# A minibinder at a strand edge of a NUDIX hydrolase

An isoleucine on an exposed strand marked this site, offering a binder both its backbone and its hydrophobic side chain. It belonged to the target, a NUDIX hydrolase from Spirochaetota, and the starting design was a helical minibinder of 64 residues.

Target sequence: MRSDDQGCVKTTVGALVESDGKLLLERRNHEPFYDHWCIPGGHIDFGETVEHALIREVREETGLQVINYSFFNYFTEYYPDLNWHAVALIFVVYTTGHLKQQQDEVKELRWFNRQEMHPLSFAFEHRRIVGSFYGD

Starting binder: QVPELLERMLRLLDEGDEEAFLELFGEYFDDLYAEMPEDDKIAMEETGNIVEYLKEWLRRRRRQ

A model of the two together, with the target as the first chain:
Amino acid sequence: MRSDDQGCVKTTVGALVESDGKLLLERRNHEPFYDHWCIPGGHIDFGETVEHALIREVREETGLQVINYSFFNYFTEYYPDLNWHAVALIFVVYTTGHLKQQQDEVKELRWFNRQEMHPLSFAFEHRRIVGSFYGD
Amino acid sequence: QVPELLERMLRLLDEGDEEAFLELFGEYFDDLYAEMPEDDKIAMEETGNIVEYLKEWLRRRRRQ
Repeated sequence: MRSDDQGCVKTTVGALVESDGKLLLERRNHEPFYDHWCIPGGHIDFGETVEHALIREVREETGLQVINYSFFNYFTEYYPDLNWHAVALIFVVYTTGHLKQQQDEVKELRWFNRQEMHPLSFAFEHRRIVGSFYGD
Repeated sequence: QVPELLERMLRLLDEGDEEAFLELFGEYFDDLYAEMPEDDKIAMEETGNIVEYLKEWLRRRRRQ
């Protein structure tokens, strides 16, 4: 790869953490999209499988332990002004345990039903992802 | 510590106490994971049903 190569495409995982008709969202405590809501997730680390990344990110960000999951879909996220281009791999995830807020990157974790999500500001493509989950 | 945890979890499985089992699973997953052979870790994560794999893994250890 040449030294002037820019615009690498990243791969991320995202978790539609579902419980009793609600989804778990996190409120971002950093740029970009400061103070916006998103589903739990993050980058896949070098040498890491997609599955391990999913389980790790959910655990690290929420304190919850994945009990099962299924692949939902993938989404392109392209924001050239933010130098962001990613393929987000999205899973429906079921968990156990108790929420543990992560103060560094997450300001708040909260369960929302569909109606409660309408007034929220979402990061990246996460409104579209959540809408797709509900068949919108 | 791990042998005692495994015995507690197997007892809960025998009793059918799913709620208590899942609480220990969530609380002690890291300890259980560290105990698992590499091939079991990979298989469990790829299955999409983490908890059911771990239940069967616990049962296998009991039978040995």

That isoleucine, target Ile67, lay in a strand running from Gln65 to Tyr69. Nearby on the target were Thr96, the loop residue His98, and a helix bearing Glu51, His52, Ile55 and Arg59. Each step altered the incumbent, the best design so far. All structures and effects came from computation, with no experimental measurement.

## Helices 2 and 3 against the target's strand and helix

Step 1 changed binder Thr47 to Tyr in helix 3, where the threonine had grazed target Tyr69. For this variant, the predicted interface was far worse. No reliable binding pose emerged, so the cause was uncertain, though the large ring may not have fitted beside the following loop.

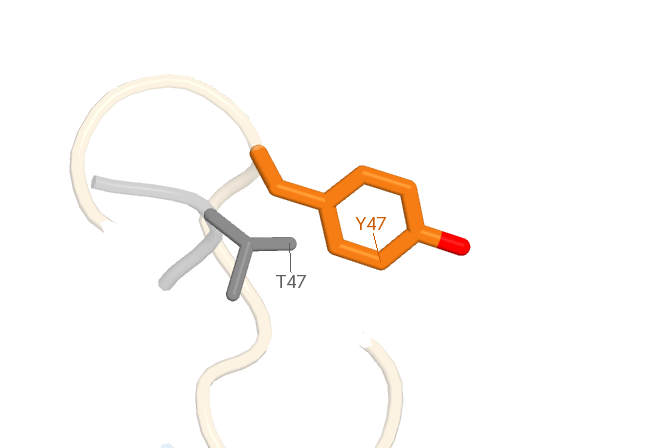
Thr47 to Tyr, with the old side chain gray and the new one orange; target residues, blue in other close-ups, were too distant to draw. The close-ups each come from a single predicted structure, whose polar contacts are dashed; the text goes by what most predictions agree on, which may be fewer bonds.

Step 2 changed binder Phe25 to Tyr in helix 2, where the ring had rested against target Gln65, Ile67 and Thr96. The change helped predicted binding and was carried forward. Tyr25 lay against target Gln65, Val66 and Thr96 and hydrogen-bonded to the Val66 backbone. Its hydroxyl probably satisfied an exposed polar group on the strand while the ring kept covering the surface.

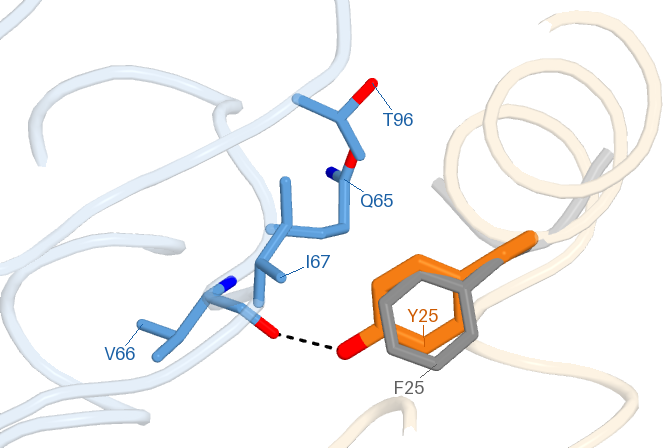
Phe25 to Tyr, beside target Gln65, Val66, Ile67 and Thr96.

Step 3 changed binder Glu45 to His and Gly48 to Phe. The helix 3 glutamate had engaged target His52, Ile55 and Tyr69, while the loop glycine had paired its backbone with that of Tyr69. Together they seemed to diminish modelled affinity greatly. The variant could not be placed with confidence; lost hydrogen bonding or a crowded loop could each have been responsible.

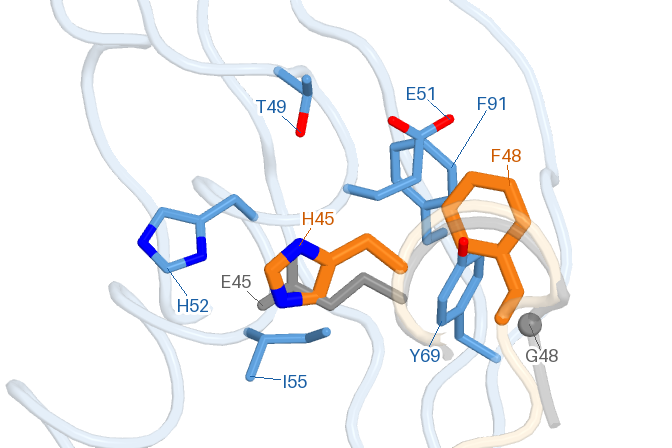
Glu45 to His and Gly48 to Phe, laid onto the earlier pose near target Glu51, His52, Ile55 and Tyr69.

Step 4 changed binder Asp30 to Glu in helix 2, at a salt bridge with target Arg59. This variant was a stronger predicted binder than the incumbent and replaced it. The bridge persisted, binder Gly26 regained a backbone hydrogen bond to Arg59 lost in step 2, and binder Tyr25 added a bond to target Gln65. The extra methylene may have let the charges meet with the helix better seated.

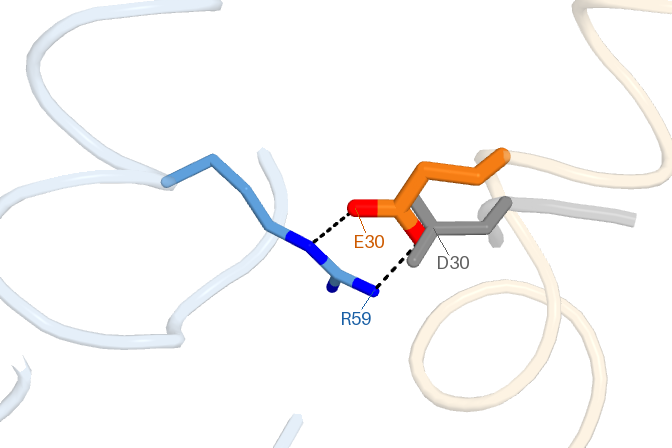
Asp30 to Glu, beside target Arg59.

Step 5 changed binder Glu46 to Ser and Asn49 to Ser. The former had sat near the like charge of target Glu51, and the latter, in the loop, had brushed target Ile67 and Asn68. The upshot was much poorer predicted binding. Ser46 made no lasting contact, Ser49 still only brushed the strand, and binder Tyr25 lost its bond to target Gln65. Any relief of repulsion was apparently outweighed, perhaps by an altered loop.

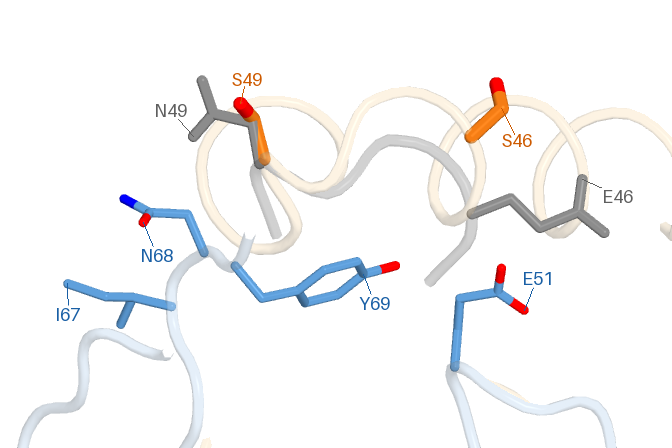
Glu46 to Ser and Asn49 to Ser, with target Glu51, Ile67, Asn68 and Tyr69.

## Around target Gln65 to Ile67, and the interface margin

Step 6 changed binder Tyr25 to Phe, removing the hydroxyl from a residue that had hydrogen-bonded to target Gln65 and Val66. For this variant, the modelled interface was far worse. Phe25 touched only Gln65, and binder Glu30 lost its bridge to target Arg59. As in step 2, the hydroxyl appeared to help position helix 2.

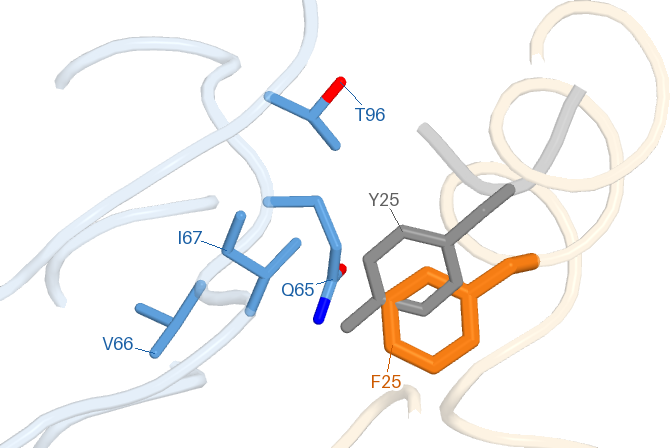
Tyr25 to Phe, beside target Gln65, Val66, Ile67 and Thr96.

Step 7 changed binder Val51 to Leu in helix 4, where valine had met target Ile67 through both packing and a backbone hydrogen bond. The change hurt predicted binding. Leu51 kept the bond but lost the packing, and binder Tyr25 parted from target Val66. The compact, beta-branched valine probably fitted against the isoleucine more closely.

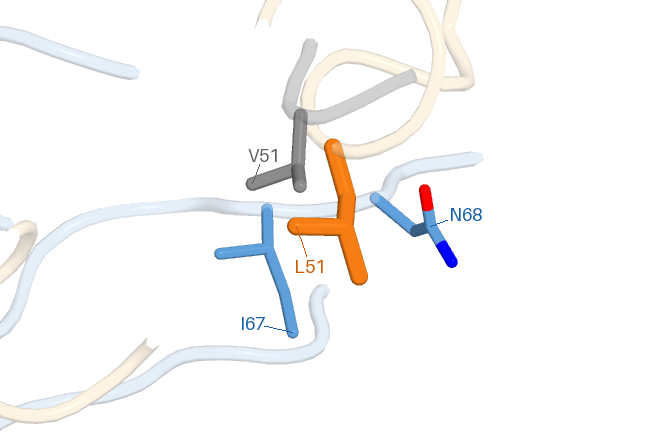
Val51 to Leu, beside target Ile67 and Asn68.

Step 8 changed binder Ile42 to Glu, at a helix 3 position with no persistent target contact. It seemed to leave computed affinity about intact, and the incumbent stayed. Glu42 also remained clear of the target, and the gains and losses of contact elsewhere may have cancelled.

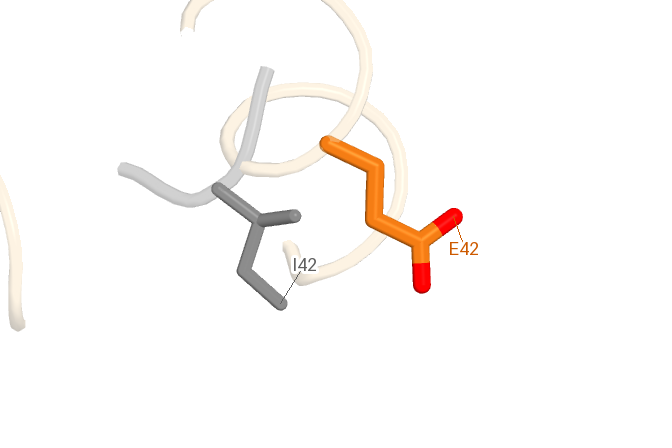
Ile42 to Glu, with no target residue near enough to draw.

Step 9 changed binder Gly26 to Ala in helix 2, where the backbone had hydrogen-bonded to target Arg59. This variant was essentially no different from the incumbent in predicted binding and was not retained. Ala26 kept the bond and reached target Thr96, suggesting room for a methyl group but little reward for it.

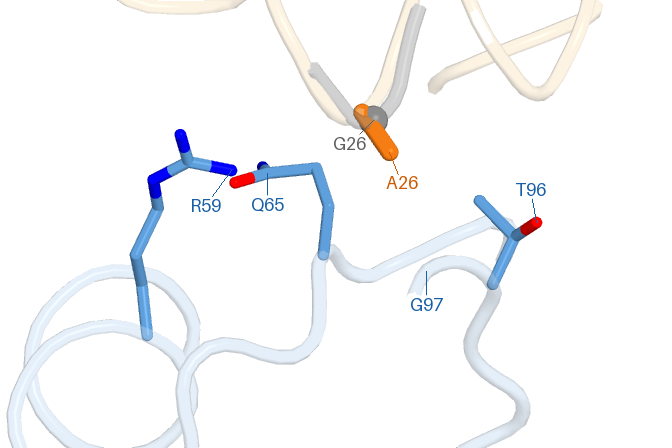
Gly26 to Ala, with target Arg59, Gln65, Thr96 and Gly97.

Step 10 changed binder Tyr25 to Asp and Phe29 to His. Both rings had leaned on target Gln65, and the tyrosine also on target Val66 and Thr96. The computed result was much weaker binding. His29 kept contact with Gln65 and added a hydrogen bond, but Asp25 only skimmed the surface. The new bond probably could not repay the lost aromatic coverage, although neither change was tested alone.

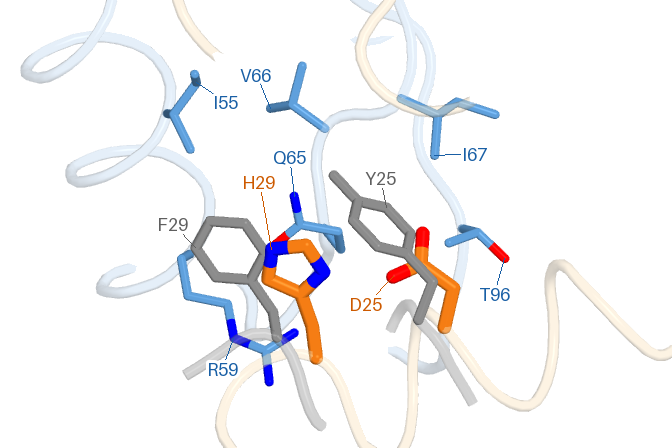
Tyr25 to Asp and Phe29 to His, with target Ile55, Arg59, Gln65, Val66, Ile67 and Thr96.

## The binder's loop and the helices around it

Step 11 changed binder Glu23 to Lys and Ile50 to Lys. The glutamate had hydrogen-bonded to target His98; the isoleucine, in helix 4, had nestled against target Ile55 and Ile67 and bonded to the latter's backbone. For this variant, the predicted interface was far worse. No dependable pose remained. A charge in that hydrophobic patch was a plausible cause, but the effect of Lys23 could not be separated.

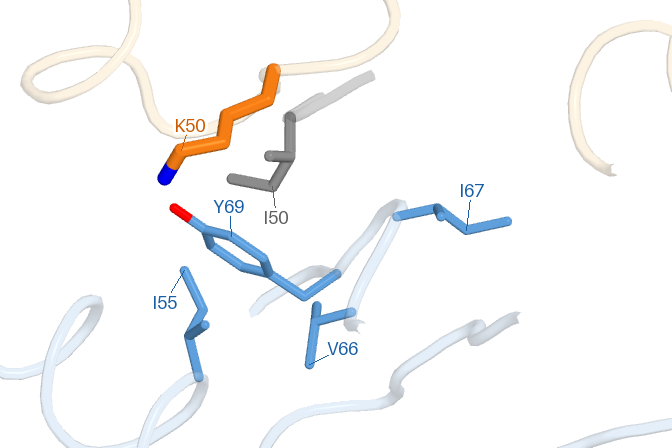
Ile50 to Lys, with target Ile55, Val66, Ile67 and Tyr69.

Step 12 changed binder Gly48 to Ser, where the loop had paired backbone to backbone with target Tyr69. The change hurt predicted binding severely. Ser48 kept that bond, so the contacts did not explain the loss. The loop may have needed a backbone conformation that glycine adopts more easily than other residues, which would also fit step 3.

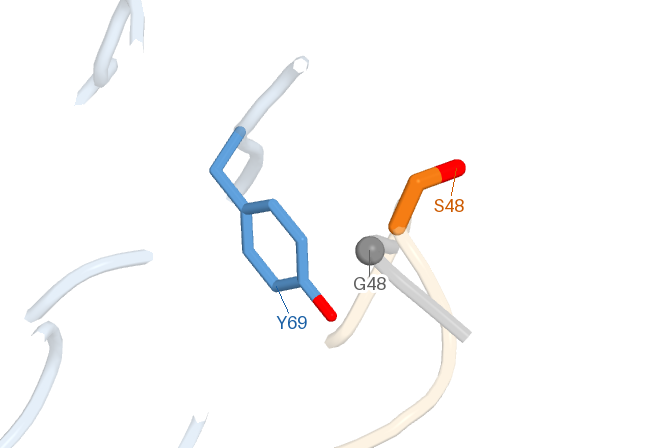
Gly48 to Ser, beside target Tyr69.

Step 13 changed binder Leu22 to Tyr and Phe29 to Gly, both in helix 2. The leucine had touched target Ile67 and Thr96, and the phenylalanine target Gln65. The pair seemed to diminish modelled affinity. Tyr22 kept the leucine's partners and added a backbone hydrogen bond to Thr96, whereas Gly29 hardly reached Gln65. Glycine may have cost packing and helix stability, though its share was not isolated.

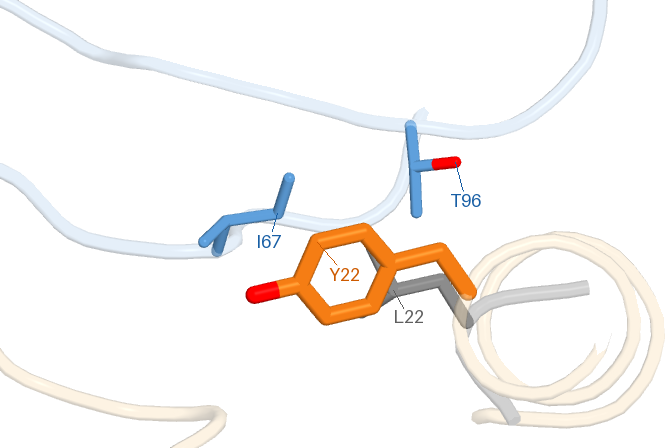
Leu22 to Tyr, beside target Ile67 and Thr96.

Step 14 changed binder Glu45 to Lys. The glutamate had lain across target His52 and Ile55, with a hydrogen bond to His52 and a backbone one to target Tyr69. This variant was a far weaker predicted binder than the incumbent. As in step 3, no convincing pose was found, suggesting that the acid suited the histidine in a way lysine could not reproduce.

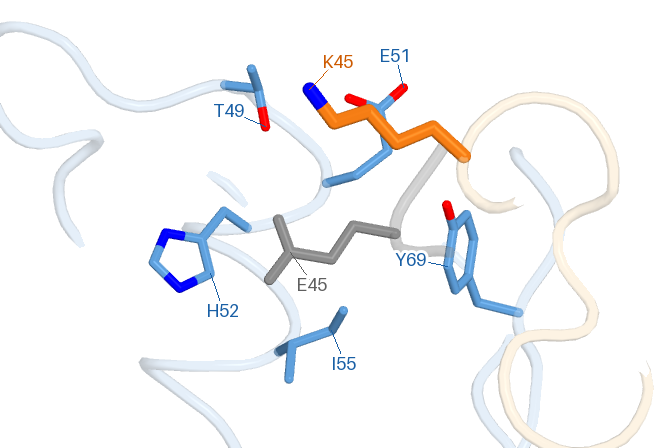
Glu45 to Lys, with target Thr49, Glu51, His52, Ile55 and Tyr69.

## The rings of helix 2 and the patch at target Ile55

Step 15 changed binder Tyr28 to His, at a helix 2 position without sustained target contact. The outcome was poorer predicted binding. His28 did not engage the target either, but binder Tyr25 lost its hold on target Val66 and Thr96. The effect was probably indirect, passing through the binder's own packing, and so could depend on the surrounding residues.

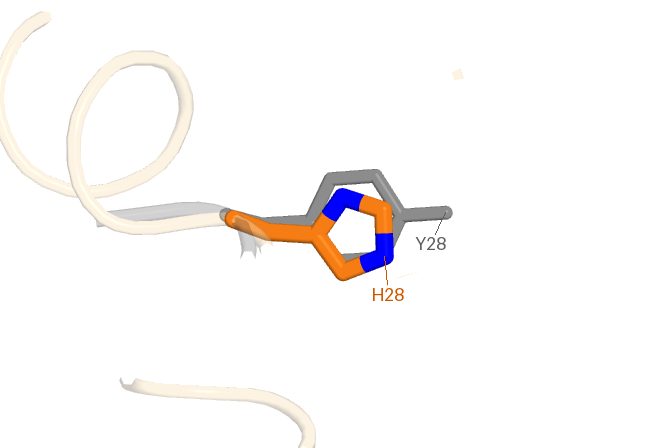
Tyr28 to His, with no target residue near enough to draw.

Step 16 changed binder Phe29 to Leu, where the ring had covered target Gln65. For this variant, the computed interface was far worse. Leu29 still touched Gln65, but binder Tyr25 lost its bond to that residue, and binder Gly26 and Glu30 lost their links to target Arg59. The broad, flat ring may have held the spacing those polar contacts needed.

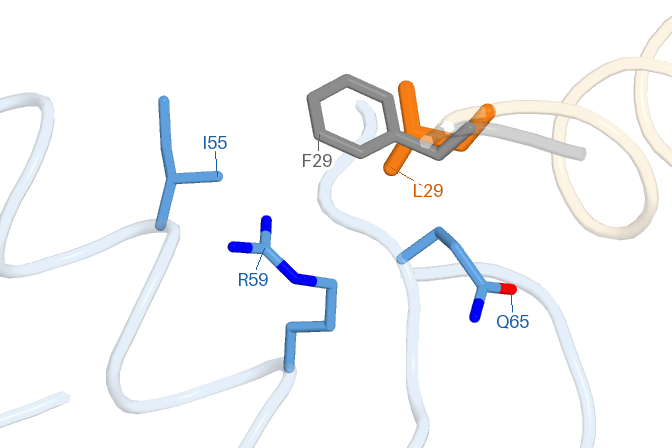
Phe29 to Leu, with target Ile55, Arg59 and Gln65.

Step 17 changed binder Tyr28 to His and Ile50 to Leu. The tyrosine had lacked a steady target partner, while the isoleucine had sat against target Ile55 and Ile67. The pair helped predicted binding, and both entered the incumbent. His28 stayed off the target; Leu50 kept the backbone bond to Ile67 and now pressed against target Ile55 and Tyr69, while binder Asn49 settled against target Asn68. Since His28 alone had been unfavorable, leucine's different branching probably supplied the gain, either by itself or in concert with the histidine.

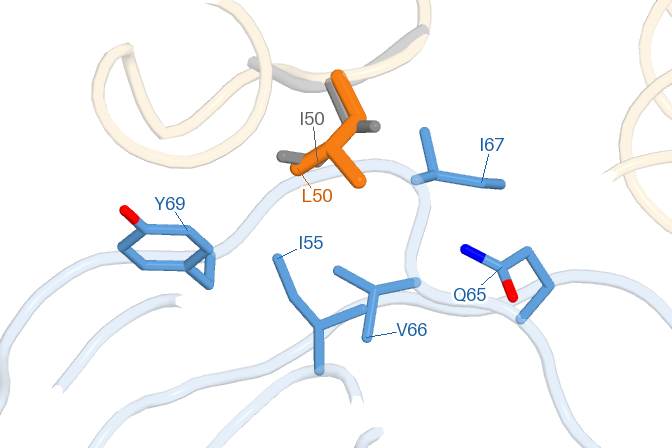
Ile50 to Leu, with target Ile55, Gln65, Val66, Ile67 and Tyr69.

## Glutamates at the rim

Step 18 changed binder Glu23 to Tyr in helix 2, where the glutamate by then only grazed target His98. It seemed to leave predicted affinity about intact and was not kept. Tyr23 found no stable partner, suggesting that this marginal contact had contributed little.

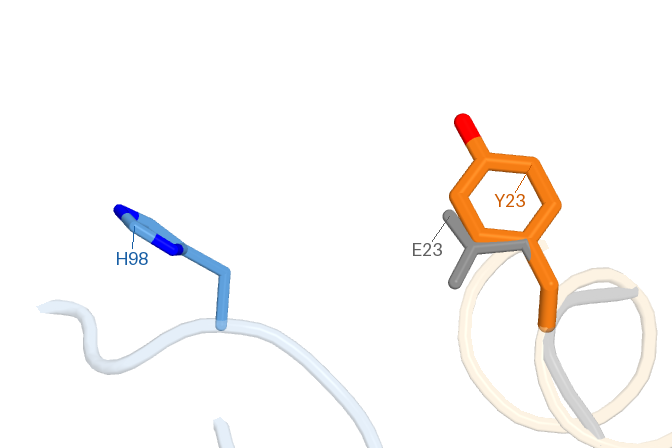
Glu23 to Tyr, with target His98.

Step 19 changed binder Glu46 to Ser in helix 3, removing an acid close to target Glu51. This variant was about equal to the incumbent in predicted binding and did not replace it. Ser46 lightly touched target Glu51 and Tyr69, and the repulsion had apparently cost little. This pointed to binder Asn49 to Ser as the likelier problem in step 5, although the incumbent had changed in between.

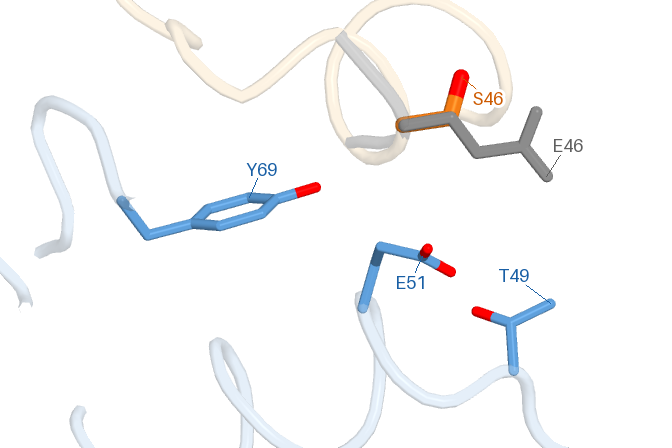
Glu46 to Ser, with target Thr49, Glu51 and Tyr69.

## The whole interface

The best design came from step 17 and was predicted to bind far better than the start. It carried Phe25 to Tyr, Tyr28 to His, Asp30 to Glu and Ile50 to Leu.

Final binder: QVPELLERMLRLLDEGDEEAFLELYGEHFEDLYAEMPEDDKIAMEETGNLVEYLKEWLRRRRRQ

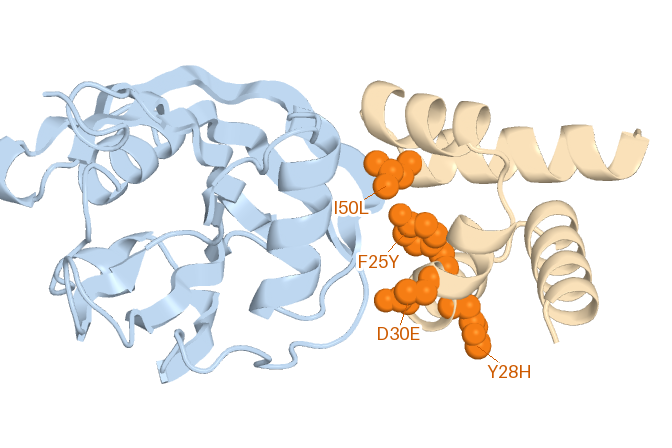
The final complex, with the target pale blue, the binder pale orange and side chains differing from the start as orange spheres.

The predictions favored a binder that met the target's strand edge with backbone hydrogen bonds and closely fitted side chains. In the binder's loop and helix 4, that meant glycine at 48, probably asparagine at 49, leucine at 50 (tested only alongside His28) and a compact valine at 51. In helix 2, it meant tyrosine at 25, bonding to target Gln65 and the Val66 backbone, and phenylalanine at 29. Toward the target's helix, glutamates were favored at binder positions 30 and 45, facing target Arg59 and His52 respectively.

The single changes tried at binder positions 23, 26, 42 and 46 made little predicted difference. The predictions argued against removing the hydroxyl at 25 or the phenyl ring at 29, reversing the charge at 45, placing a large ring at 47, giving 48 even a small side chain, lengthening 51 and, less certainly, putting a charge into the hydrophobic contact at 50.